Reading a nanobody's interface with a helix-turn-helix domain

The starting design is a nanobody that sits with all three CDR loops against a largely helical face of its target, a helix-turn-helix domain from Megamonas. Structures and outcomes here are all computed, so every statement about binding is a prediction, not a measurement.

Target: MQIEENEYILNYLTETFGIIRNYIEQQSEENKTLKNIINNTNKEVLKRVSPLGLVSASDAALLLGVKSKNTIYSLMDQHILPEVNINSLRMIHIDDIKELIKKQRGISKNDKRDK

Starting nanobody: QVQLVESGGGLVQAGGSLRLSCAASGSTSNIFLLGWYRQAPGKQREVVATSGETRPPYYADSVKGRFTISRDNDKNTVDLQMNNLKPEDTADYYCRAVLMLGFLGFEDYWGQGTQVTVSS

Numbering runs sequentially along each chain, with no antibody scheme, and residues belong to the nanobody unless called the target's. In CDR1, F32 rests on target I80, E99, L100 and K103. In CDR2, R55 forms salt bridges with target D95 and D96. CDR3 covers target V66, L75, I80 and L100, while the framework meets target H79. This design is the current lead, and each mutant is built on and compared with whichever design holds that place.

What does R96V/F103Y do? In CDR3, R96 hydrogen-bonds to the backbone of target Q78, and F103 lies against target V66 and Q104.

Prediction: Affinity is far lower, with no reliable pose. Valine cannot make arginine's hydrogen bond and tyrosine adds a polar hydroxyl, so either could be responsible.

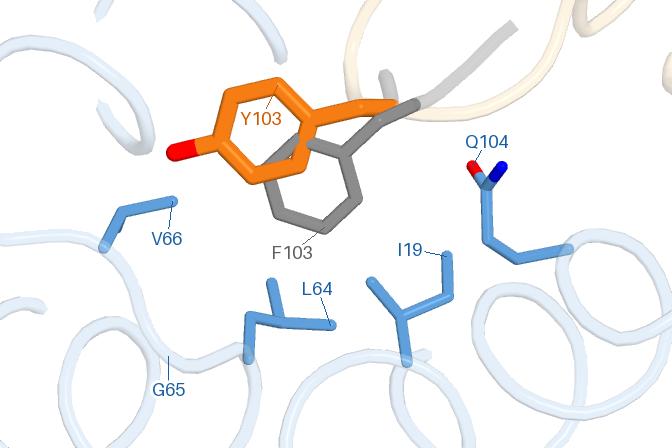
F103Y overlaid on the lead's pose near target L64, V66 and Q104, with the old side chain gray, the new orange and the target blue. Here and below, any dashes link polar atoms that lie close in one sampled model; the text counts only contacts that most of the models share.

How about F32W/F103T, which enlarges the ring on target I80, E99, L100 and K103 and removes the one on target V66 and Q104?

Prediction: Affinity is higher, making this the current lead. W32 hydrogen-bonds to the backbone of target I80 and keeps the other three contacts. T103 only grazes target Q104, and E53 and R55 lose backbone bonds to target E99. Tryptophan's ring NH plausibly helps, though the two mutations are not separated.

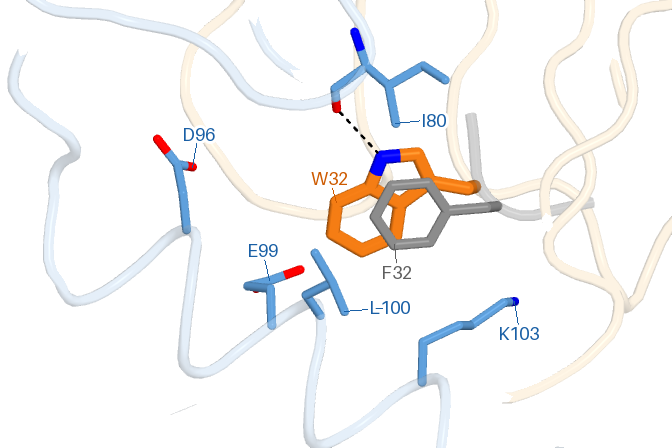
F32W among target I80, E99, L100 and K103.

What follows from L104P? L104 touches target V66, L100 and Q104, and its backbone hydrogen-bonds to that glutamine.

Prediction: The mutant has much lower affinity and no dependable placement. Proline lacks a backbone NH and restricts the loop, which may matter when threonine precedes it.

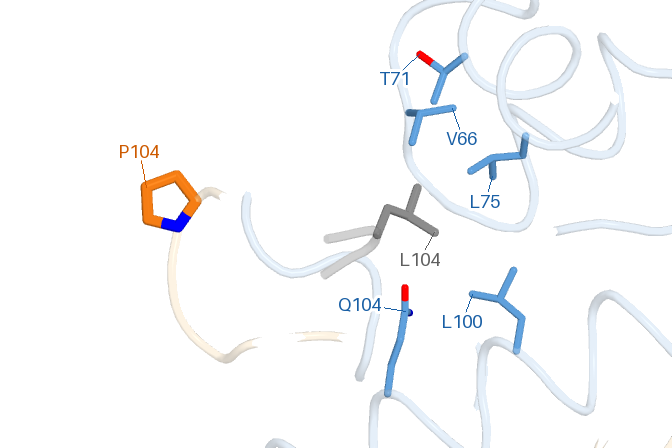
L104P overlaid on the lead's pose near target V66, L100 and Q104.

Does S29L matter, at a CDR1 residue whose backbone bonds to target K103?

Prediction: Affinity is about the same, and S29 stays. Leucine keeps the bond, which needs no particular side chain.

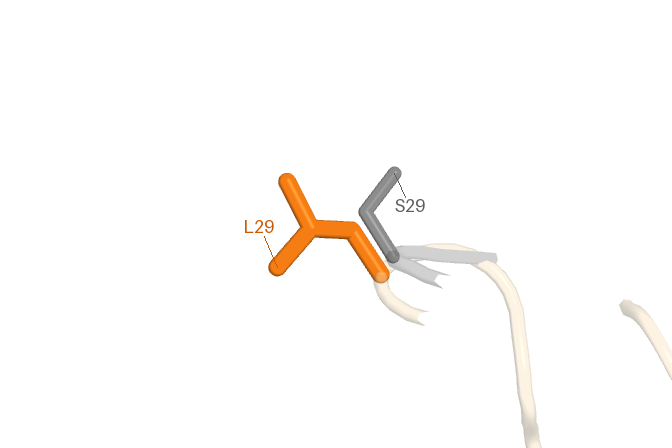
S29L, with no target residue close enough to draw.

What happens with N30L/F106I? N30 in CDR1 brushes target K103 and I107, while F106 in CDR3 rests on target L75 and I80.

Prediction: Affinity falls steeply, and no convincing complex forms. Branched isoleucine may not cover the patch as a flat ring does, but N30L could contribute.

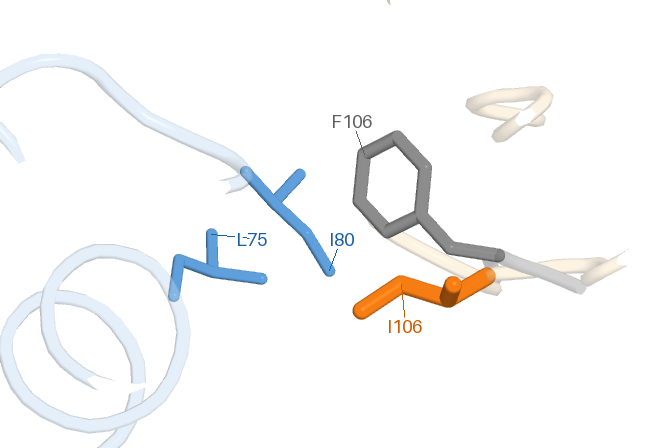
F106I beside target L75 and I80.

And L33I/F106L, which replaces that same ring along with a CDR1 leucine lightly touching target H79 and I80?

Prediction: Again affinity is far lower and the pose uncertain. The shared loss of F106 suggests its ring matters, without proving it.

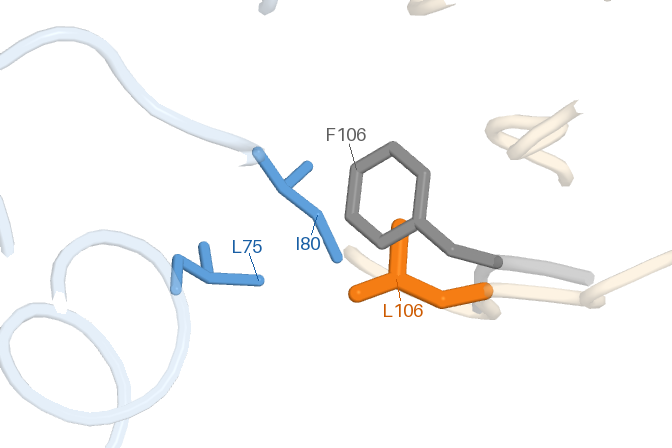
F106L beside target L75 and I80.

What does N30R do alone, where asparagine only skims target K103 and I107?

Prediction: Affinity rises, and this mutant becomes the current lead. R30 forms a salt bridge with target D111, so the gain probably comes from a long, positive side chain reaching an acid that asparagine could not.

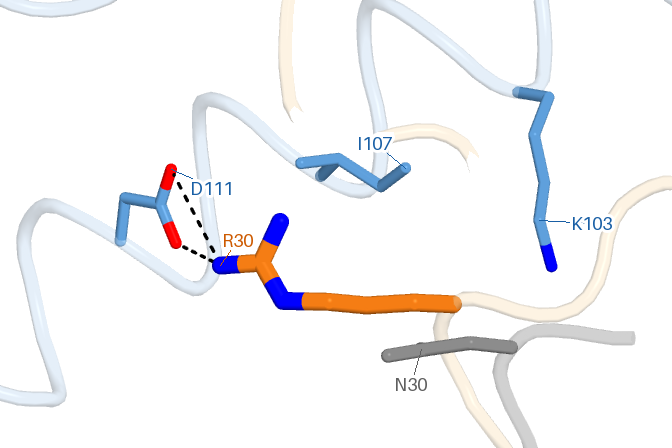
N30R with target K103, I107 and D111.

How does W32F/T103L fare? W32 bonds to the backbone of target I80, and T103 has only slight contact with target Q104.

Prediction: Affinity is lower. F32 still packs but lacks that bond, and L103 stays marginal. E53, T54 and R55 gain backbone bonds to target E99, apparently without compensating. This fits a useful role for tryptophan, though T103L is also present.

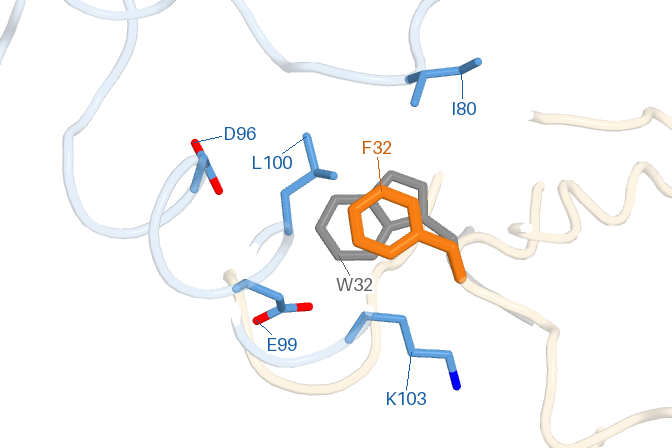
W32F among target I80, E99, L100 and K103.

What about T103F/L104P? T103 sits at the edge of target Q104, while L104 bonds to it through the backbone and touches target L100.

Prediction: Higher affinity makes this the current lead. F103 now nestles among target L64, V66, L75 and L100 and takes over the backbone bond to target Q104, while P104 lies on target V66 and T71. Since L104P alone was strongly disfavored in an earlier lead, the pair probably cooperates, with proline shaping the loop so the ring can enter this hydrophobic pocket.

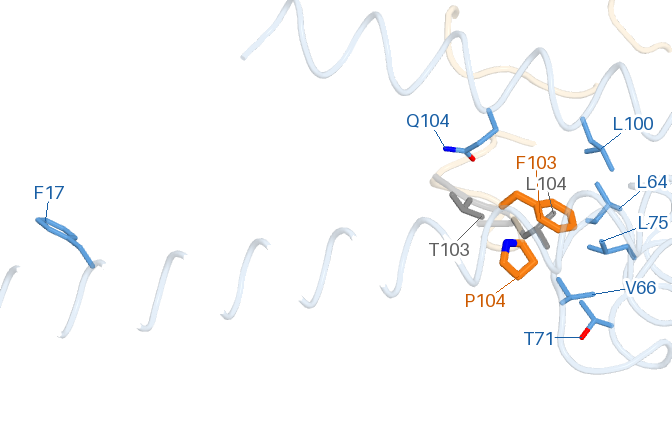
T103F/L104P with target L64, V66, T71, L75, L100 and Q104.

What comes of S29R/F103Y, changing the serine whose backbone meets target K103 and the ring in that pocket?

Prediction: Affinity drops sharply, leaving no trustworthy pose. Burying a hydroxyl among hydrocarbons is a likely cost, although arginine near target K103 might also be unfavorable.

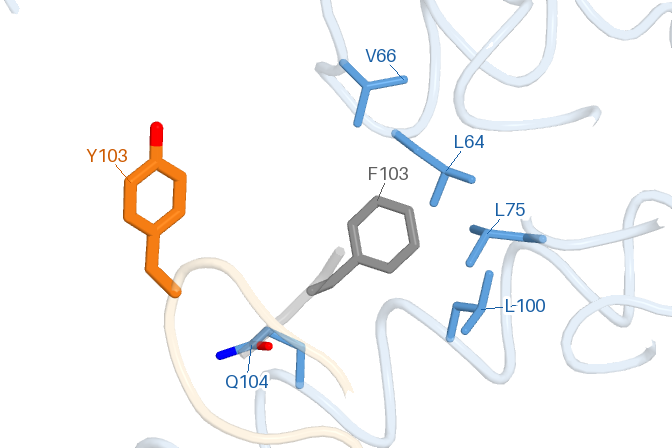
F103Y overlaid on the lead's pose near target L64, V66, L75 and L100.

Where does Y58L/F106L land? Y58 in CDR2 leans on target H79, and F106 on target L75 and I80.

Prediction: It lands far lower in affinity, without a settled placement. Two broad rings become smaller leucines, and lost packing at either site could explain it.

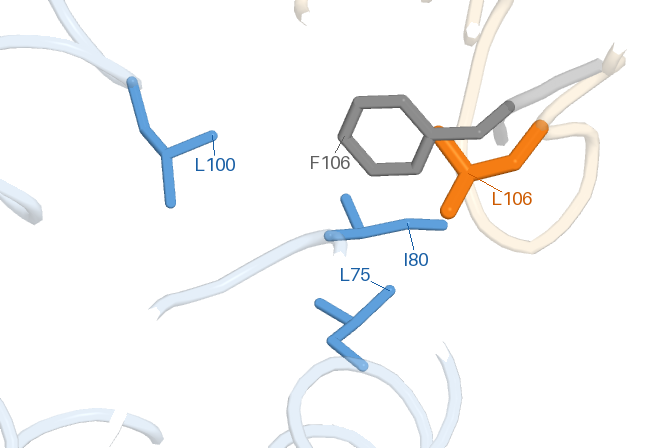
F106L overlaid on the lead's pose near target L75, I80 and L100.

What is the effect of L33Y/M100N? L33 grazes target H79 and I80, while M100 in CDR3 lies along target K103, Q104 and I107.

Prediction: Much lower affinity comes with an unreliable pose. Short, polar asparagine may forfeit methionine's packing, or tyrosine may crowd its surroundings.

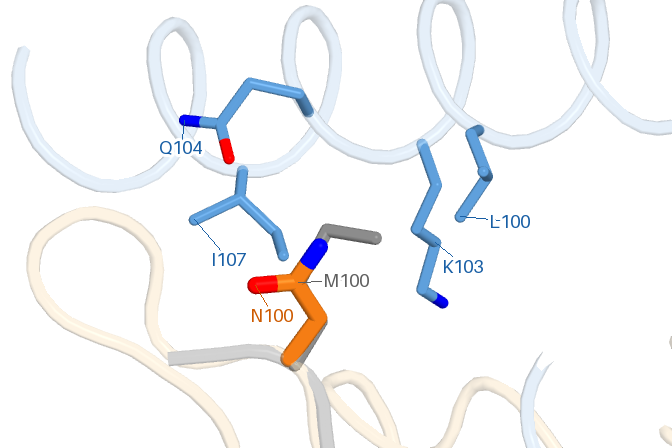
M100N overlaid on the lead's pose near target K103, Q104 and I107.

How does I31V/F103M compare? The backbone of I31 in CDR1 bonds to target K103, and F103 fills the pocket beside target V66.

Prediction: Affinity is far lower, and the complex is poorly defined. Flexible methionine may fill the pocket less well than a rigid ring, while valine might alter the shape of CDR1.

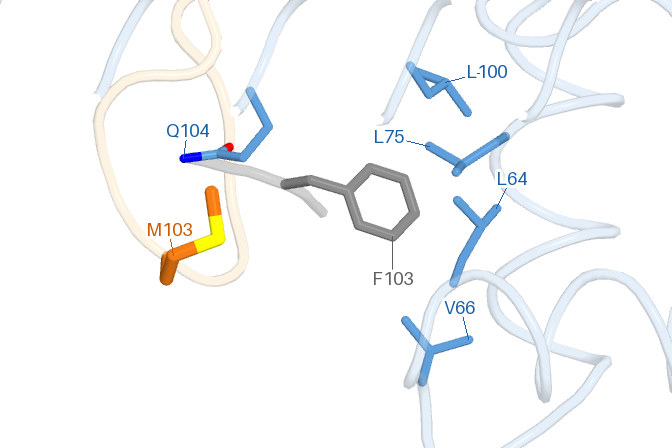
F103M overlaid on the lead's pose near target L64, V66, L75 and L100.

What of R55P/F103Y, which changes the same pocket ring and the arginine paired with target D95 and D96?

Prediction: Affinity declines greatly, with no credible pose. Proline cannot keep the salt bridges and may distort CDR2, and the tyrosine hydroxyl remains suspect.

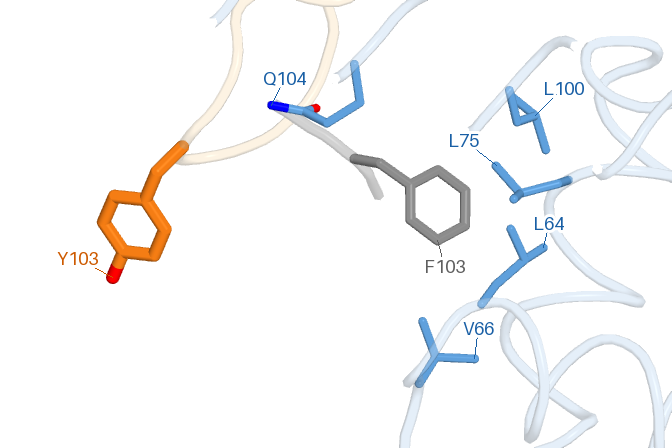
F103Y overlaid on the lead's pose near target V66, L75, L100 and Q104.

What does R30Q/F103N bring? R30 touches target I107 and pairs with target D111, while F103 occupies the pocket.

Prediction: It brings far lower affinity and an unresolved placement. Losing the charge, the hydrophobic ring or both could account for this.

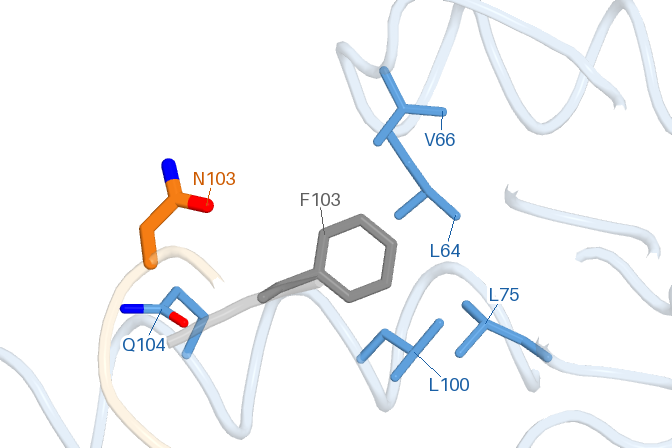
F103N overlaid on the lead's pose near target L64, V66, L75 and L100.

How does L33M/E53D turn out? L33 skims target H79 and I80, and E53 in CDR2 forms a salt bridge with target K103.

Prediction: Affinity is essentially unchanged, so the lead stands. M33 brushes target H79, and the shorter D53 makes no steady contact, suggesting that this salt bridge contributes little.

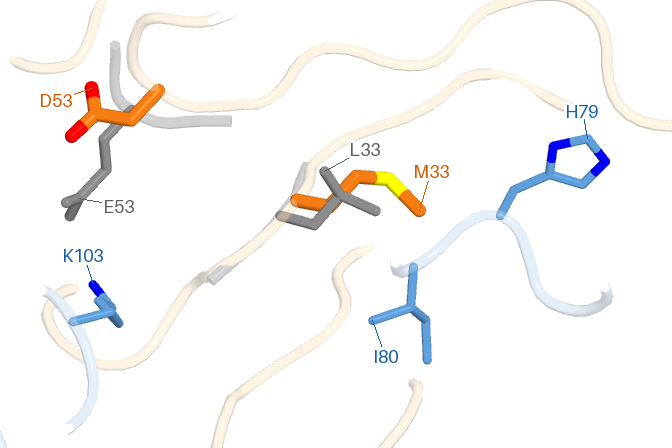
L33M/E53D with target H79, I80 and K103.

What results from L33P/R55S, altering that same leucine and the arginine lying on target D95, D96 and E99?

Prediction: Affinity is much lower, and no clear pose emerges. Serine gives up the charge facing this acidic patch, and proline may disturb the backbone beside W32.

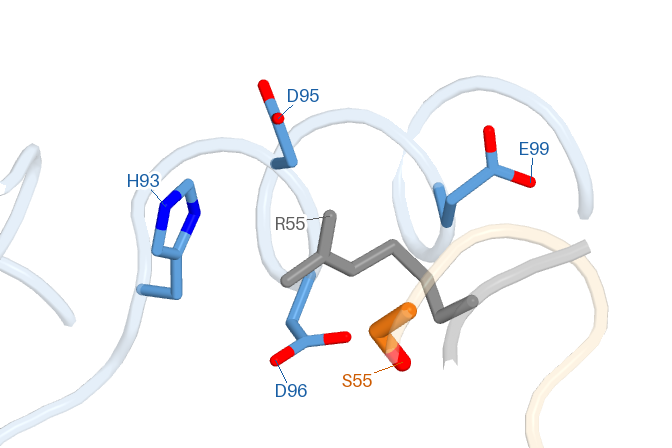
R55S overlaid on the lead's pose near target D95, D96 and E99.

The best design overall is the lead reached with T103F/L104P. Because position 103 returns to phenylalanine, it differs from the start by N30R/F32W/L104P. Its predicted affinity is far higher than the start's, and its interface is modelled with confidence.

Final nanobody: QVQLVESGGGLVQAGGSLRLSCAASGSTSRIWLLGWYRQAPGKQREVVATSGETRPPYYADSVKGRFTISRDNDKNTVDLQMNNLKPEDTADYYCRAVLMLGFPGFEDYWGQGTQVTVSS

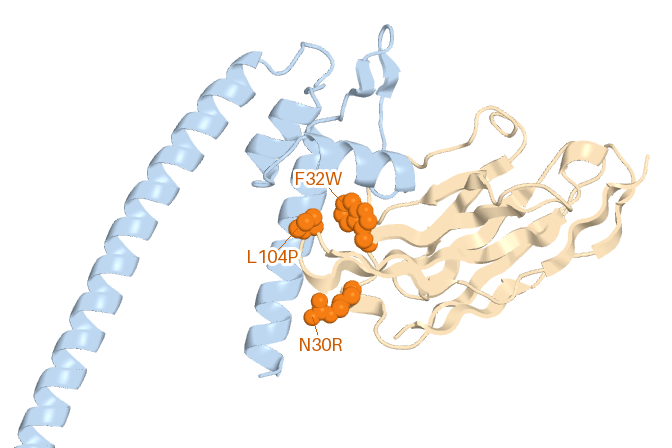
The final complex, with the target pale blue, the nanobody pale orange and N30R/F32W/L104P as orange spheres.

Against this target, the predictions favor aromatic packing flanked by positive charge. F103, with P104 beside it, fills the pocket formed by target L64, V66, L75 and L100. F106 covers target L75 and I80, M100 lies along the helix bearing target Q104, and W32 combines packing with a hydrogen bond to the backbone of target I80. R30 reaches target D111, and R55 meets target D95 and D96.

Positions 29, 33 and 53 tolerate at least some change. The predictions disfavor P104 next to T103, along with mutants that put a polar or flexible side chain in the pocket, shrink F106, or remove M100 or either arginine. Those latter warnings all come from paired mutations, so they mark likely risks and do not establish single causes.